Student: What surface does this nanobody cover?

Tutor: A mostly helical patch, with adjoining loops, on a DUF309 domain-containing protein from Planctomycetales. All structures and binding outcomes here come from computation, not experiment.

Student: The target is: MTGHGWAENRSYLLALDYFNYGFYWESHEEWERLLRGTGGDGLPGKFLKGLVKLSAAGVKVREHSIHGVRRHAASAGEVFADVAAEVGEEHYCGLEFTLLQFAADRAAQLTYKEQIDPGKPVRVFPFVLMPEPQTYA

The starting nanobody is: QVQLQESGGGLVQAGGSLRLSCAASGSSLSTYGVGWYRQAPGKLRELVAAILKSGETMYADSVKGRFTISRDNAKNTVYLQMNSLKAEDTAVYYCNAKKVPRGSFGSYWGQGTQVTVSS

In silico complex, binder last:
């Protein structure tokens, strides 16, 4: 996956759908696979690492692991801030960094208090990640 | 540096409405993503609503359909319209502005305004 080719990357888009519907383990696995494919060193790899950490926080919310949630979400926020500084633009791979920062802030302080219905997926985050193409001259 | 001042809080009866304002000085909010957070006694601060530079919004599930975030760039102000208020909405409400300036990331907080919903 690249910053320019993200819109044609089915695995990237599928992982966003998984995340937005509360399938955090599946989202984590798809983004982790893409991250490994980049070698991890460039901008796409660093960005995917932030998304992997954010989905990992979702897994930890559902496991009632307060320490795990806070650690992964705070780490995701740090990664997104570093990537944003390197990109120097508001968006990368269709996602806005200020959205990702609000998302990471919210995720870091979530606890999952509600009874889980085992037959129903439960979305724990109060946001969705909806990628938008950028028309940049 | 942007400086934020919240207003519009107060005491309101359950089922009532309040409109919170976040007025900015020192910089234009048009270049920021803005969020409303709240913190009840003994609880962690939580994101309630955010409005991005693009105008896109996001809401906590607990406030969807009842709260509306909006932006007025001419007045350099972001609003939170809170309808059908519940006792559970009682909290200090904070405004936060976020921006990706070249080479860094900025996040700025207001002082907060108290909202108390009586049953």
């Amino acid at each position: 996956m690249t910053g320019h080719g993200w819109a044609e990357n089915r695995s990237y888009l599928l992982a966003l759908d998984y995340f937005n519907y509360g399938f955090y383990w599946e989202s984590h696995e798809e983004w982790e696979r893409l991250l490994r494919g980049t070698g991890g060193d460039g901008l796409p790899g660093k960005f995917l690492k932030g998304l992997v950490k954010l989905s990992a926080a979702g897994v930890k919310v559902r496991e009632h692991s307060i320490h795990g949630v806070r650690r992964h979400a705070a780490s995701a926020g740090e990664v997104f801030a570093d990537v944003a500084a390197e990109v120097g633009e508001e968006h990368y791979c269709g996602l806005e960094f200020t959205l990702l920062q609000f998302a990471a802030d919210r995720a870091a302080q979530l606890t999952y208090k509600e009874q889980i219905d085992p037959g129903k997926p439960v979305r724990v985050f109060p946001f969705v990640l909806m990628p938008e193409p950028q028309t940049y001259a | 540096q942007v400086q934020l001042q919240e207003s519009g809080g107060g005491l309101v009866q359950a089922g009532g409405s309040l409109r919170l304002s976040c007025a900015a000085s020192g910089s234009s909010l048009s270049t920021y993503g803005v969020g409303w957070y709240r913190q009840a006694p003994g609880k962690l601060r939580e994101l309630v609503a955010a409005i991005l530079k693009s105008g896109e919004t996001m809401y906590a599930d607990s406030v969807k359909g009842r709260f509306t975030i909006s932006r007025d760039n001419a007045k350099n102000t972001v609003y939170l319209q809170m309808n059908s208020l519940k006792a559970e909405d009682t909290a200090v409400y904070y405004c936060n502005a976020k921006k990706v300036p070249r080479g860094s990331f900025g996040s700025y907080w207001g002082q907060g305004t108290q909202v108390t919903v009586s049953s």

How do they meet?

Tutor: Numbering runs sequentially along each chain, without an antibody scheme. Binder framework residues Y37 and L47, CDR2 residues A50, L52 and M58, and CDR3 residue K98 surround target F102. CDR3 also reaches target A81, A84 and F97.

Student: What does the first trial, V100->N/F105->Y in CDR3, do?

Tutor: Predicted binding is weaker. N100 keeps valine's contacts with target A84, E90 and F97. Y105 retains target A81 and Q101, adding contact with A85 and a hydrogen bond to Q101. A polar amide may suit that partly greasy patch poorly, but neither mutation is isolated.

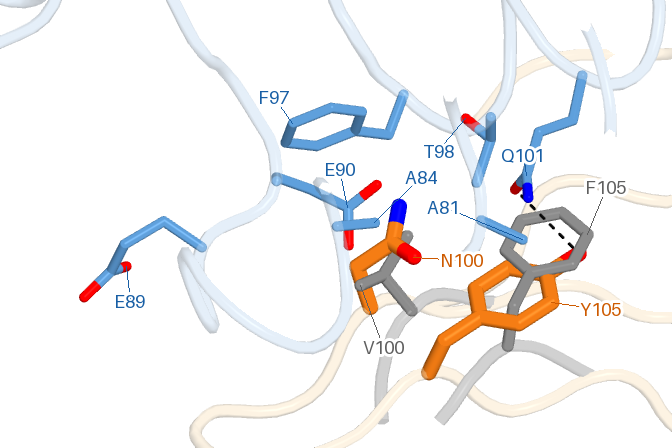
V100->N/F105->Y near target A81, A84, F97 and Q101, with old side chains gray, new ones orange and target residues blue. In every panel, a dashed line is a polar contact in that particular model; some don't hold up in repeat predictions, and the text doesn't count them.

Student: And V100->P/F105->L?

Tutor: The predicted effect is neutral. Proline trades target A84 for E89 and T98, while L105 loses phenylalanine's contacts. A new backbone hydrogen bond between binder Y59 and target R106 may compensate. The start remains the incumbent, our best design so far.

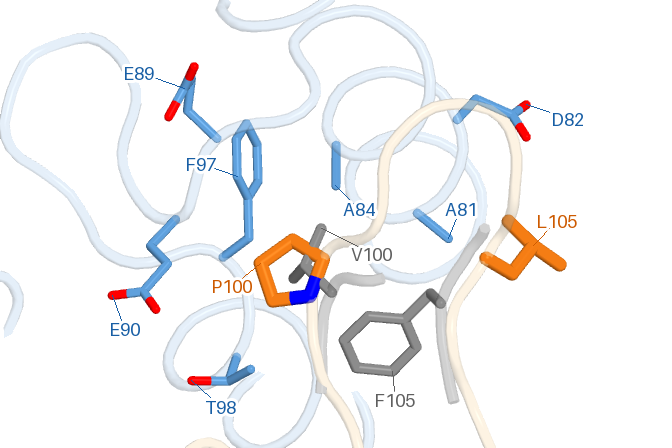
V100->P/F105->L beside target A81, E89, F97 and T98.

Student: What about G35->N/S54->T, in CDR1 and CDR2?

Tutor: A large predicted loss, with no reliable placement of the binder. Originally, binder G35 grazes target F102 and binder S54 makes no lasting contact. A side chain at 35 might crowd F102.

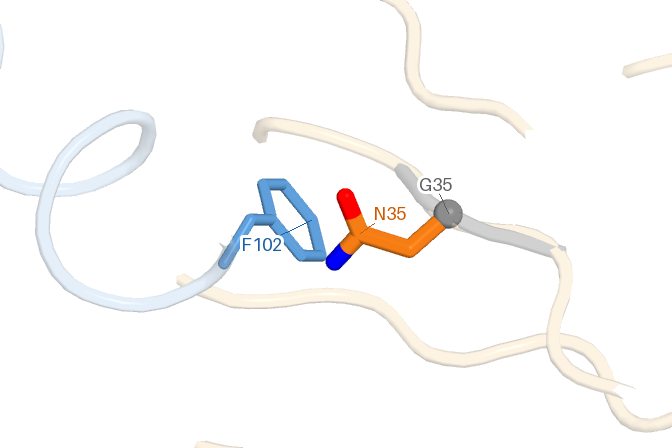
G35->N overlaid on the earlier pose, beside target F102.

Student: How does E56->F/V100->P fare?

Tutor: Predicted binding is about level, so neither mutation is kept. In CDR2, F56 reaches target L99 where glutamate has no stable partner, but P100 retains only target E90. Binder L44 and L52 pick up target R70 and T98, respectively. Gains and losses may cancel.

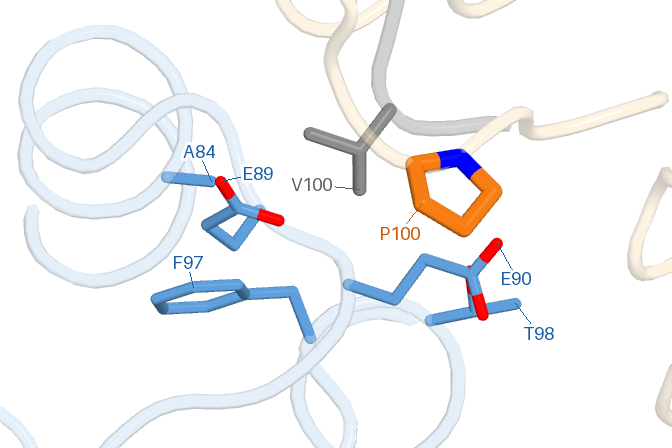
V100->P near target A84, E90 and F97.

Student: What happens with Y59->I/K98->I?

Tutor: Predicted binding is much weaker. Position 59, in CDR2, stays marginal. I98 still touches target T98 and F102, but loses lysine's contact with Q101 and salt bridge to D105. Removing that charge pair is a plausible cause.

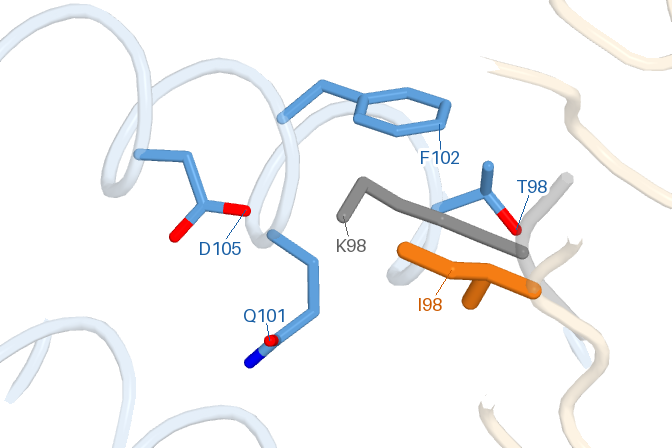
K98->I among target T98, Q101, F102 and D105.

Student: And the trial with S54->Y/V100->K?

Tutor: Its predicted effect is strongly negative, and the binding arrangement is uncertain. Long, charged lysine may fit poorly where valine meets target A84 and F97, despite nearby E90. The bulky tyrosine could also contribute.

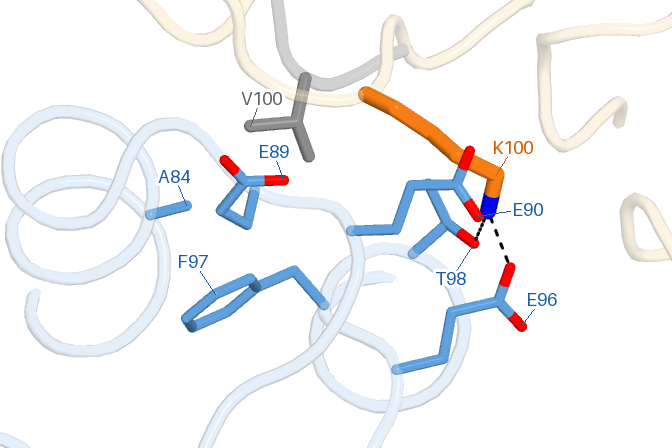
V100->K near target A84, E89, E90 and F97.

Student: What is the effect of M58->I/S104->T?

Tutor: Predicted binding is essentially unchanged, so the incumbent stays. Binder position 58 exchanges target F102 for L99 and F127, apparently an even hydrophobic trade. CDR3 position 104 only brushes target A85 either way.

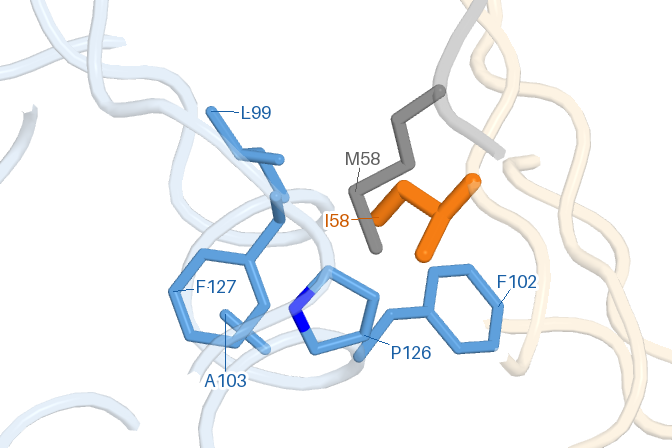
M58->I beside target L99, F102 and F127.

Student: What comes of G33->S/G35->V in CDR1?

Tutor: A large predicted loss, without a trustworthy pose. Both glycines lie just against target F102, so their lack of side chains may leave room for its ring. They change together, so either mutation could be responsible.

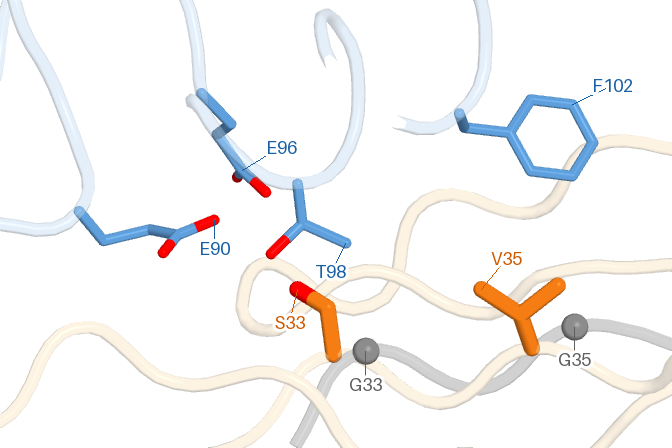
G33->S/G35->V near target T98 and F102.

Student: How about E56->Y/S104->A?

Tutor: A predicted gain, and this becomes the incumbent. Unlike glutamate, Y56 rests against target L99 and hydrogen-bonds to the backbone of target V128, a pairing suited to a ring bearing a hydroxyl. A104 still just brushes target A85, and binder L47 gains a backbone hydrogen bond to target R106. The mutations' separate contributions are unresolved.

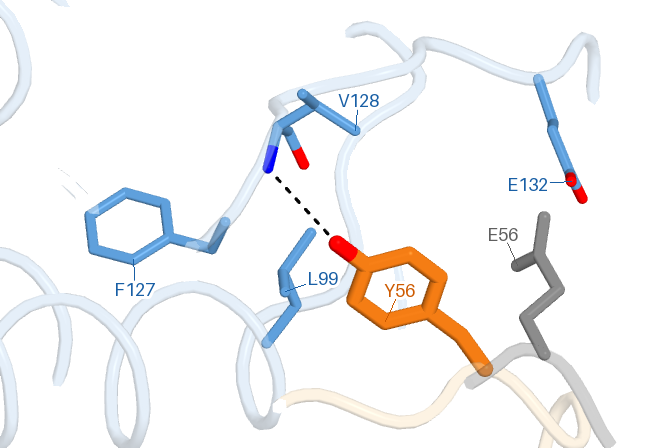
E56->Y beside target L99, F127 and V128.

Student: What does T31->I/Y59->N do to that design?

Tutor: Predicted binding weakens, so both are dropped. CDR1 position 31 loses its faint touch on target E90, while 59 still skims target P126. Binder S54 gains a hydrogen bond to target E96, but binder L47 loses its bond to target R106, which may matter more.

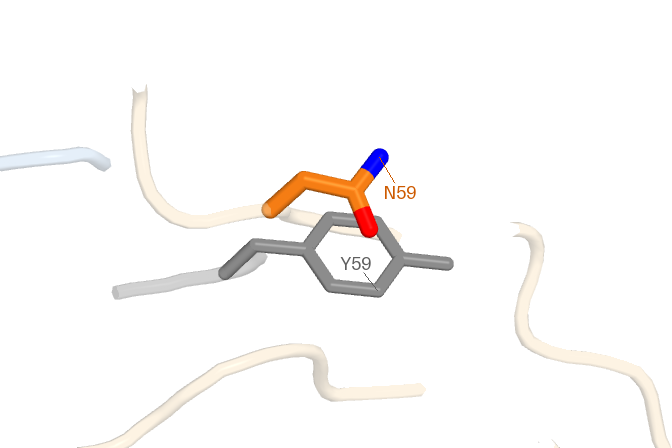
Y59->N, with no target residue close enough to draw.

Student: And V100->P/F105->L on this incumbent?

Tutor: Again, little predicted change, and it is not kept. P100 holds target F97 and adds T98 but gives up A84, G88 and E89, while L105 loses target Q101. The contacts don't explain why this costs so little.

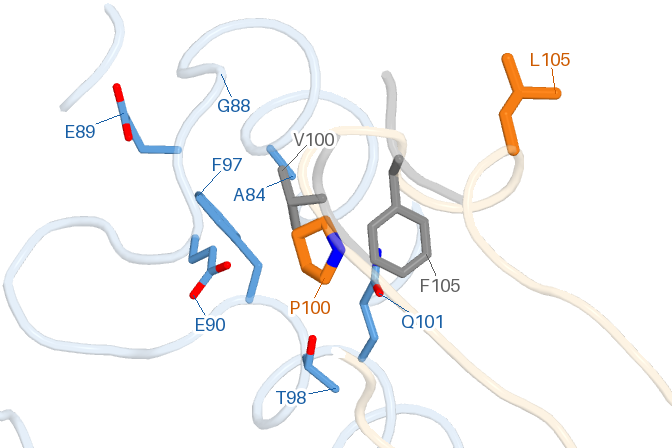
V100->P/F105->L near target A84, F97, T98 and Q101.

Student: What about A50->M/F105->L?

Tutor: Predicted binding is stronger, and both carry forward. M50 touches target F102 as alanine does, perhaps filling the space more fully. L105 keeps target Q101 and adds A81, while binder M58 gains target R106 and P126. Neither mutation appears alone, so the credit goes to the pair.

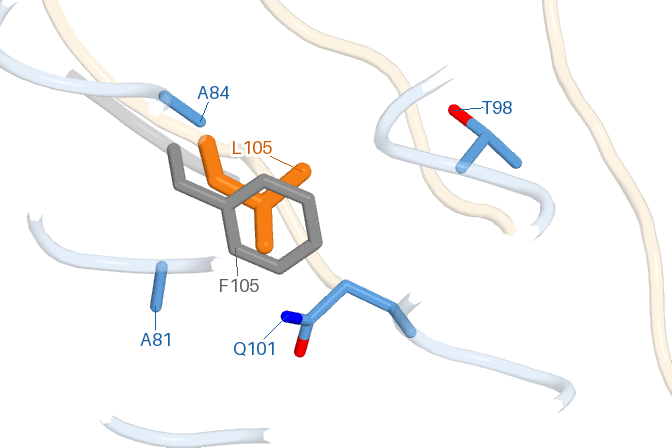
F105->L beside target A81, A84 and Q101.

Student: How does K98->W/V100->N turn out?

Tutor: The predicted loss is large, and no dependable pose emerges. Tryptophan cannot reproduce lysine's salt bridge to target D105, and asparagine puts a polar group where valine meets target A84 and F97. Either could hurt.

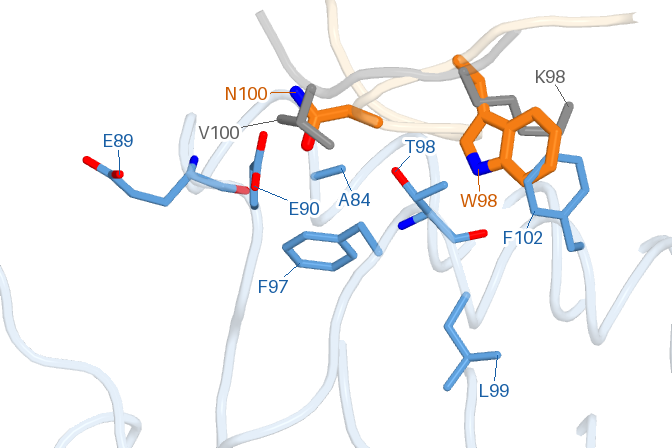
K98->W/V100->N overlaid on the earlier pose, near target A84, F97 and F102.

Student: And P101->I/R102->K in CDR3?

Tutor: The predicted effect is positive, giving a new incumbent. Proline's faint touch on target G88 disappears, and neither new residue holds a contact. Binder V100 gains target G88 and a backbone hydrogen bond to E90, and binder L105 gains target A84, though binder K53 loses its salt bridge to target E90. The benefit may be indirect, through how the loop settles.

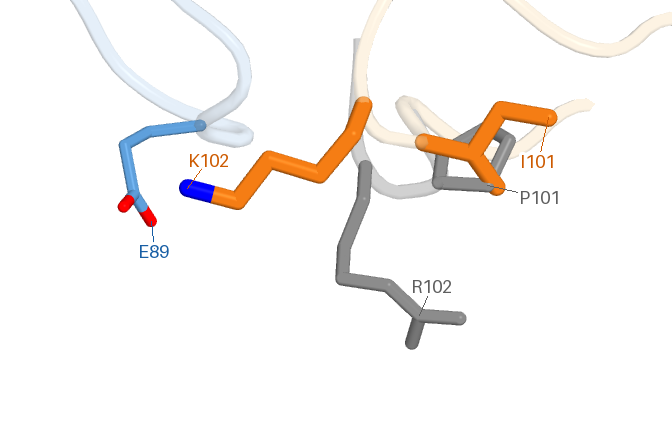
P101->I/R102->K near target E89.

Student: What does G35->F/G103->A do?

Tutor: Predicted binding is far weaker, and the binder's placement is unclear. In the incumbent, G35 grazes target F102 and CDR3's G103 grazes target A85. Crowding at 35 would fit the asparagine and valine trials too, though each includes another mutation.

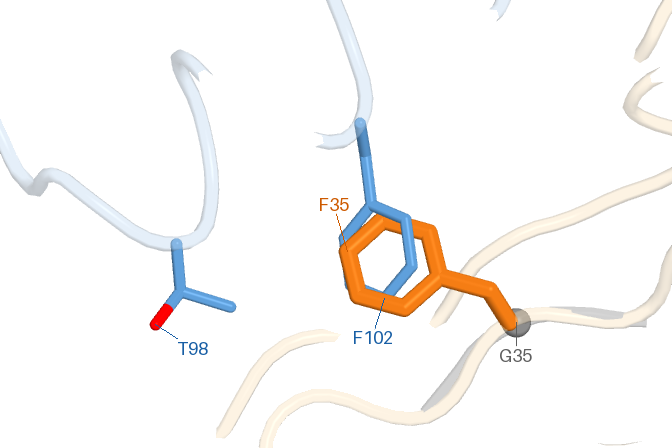
G35->F overlaid on the earlier pose, beside target T98 and F102.

Student: Which design is best overall?

Tutor: The one carrying A50->M/E56->Y/P101->I/R102->K/S104->A/F105->L, with a confidently modelled interface and a large predicted gain over the start: QVQLQESGGGLVQAGGSLRLSCAASGSSLSTYGVGWYRQAPGKLRELVAMILKSGYTMYADSVKGRFTISRDNAKNTVYLQMNSLKAEDTAVYYCNAKKVIKGALGSYWGQGTQVTVSS

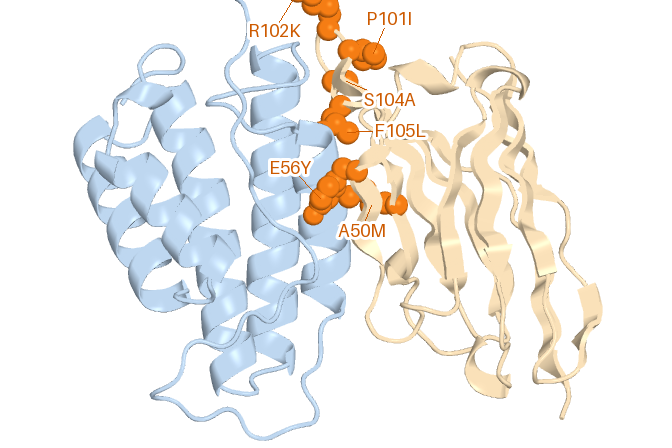
The final complex, with target pale blue, binder pale orange and side chains differing from the start as orange spheres.

Student: So what does this target want?

Tutor: The predictions favor a hydrophobic cradle for target F102, built from binder Y37, L47, M50, L52 and M58. They favor complementary charges alongside it, with binder K98 facing target D105 and binder E46 facing target R106. Binder Y56 suits target L99 and V128, while the binder's nonpolar V100 and L105 cover target A84 and F97. The predictions argue against enlarging binder G35, replacing K98 with an uncharged hydrophobe, or putting asparagine or lysine at 100, although each warning rests on paired mutations.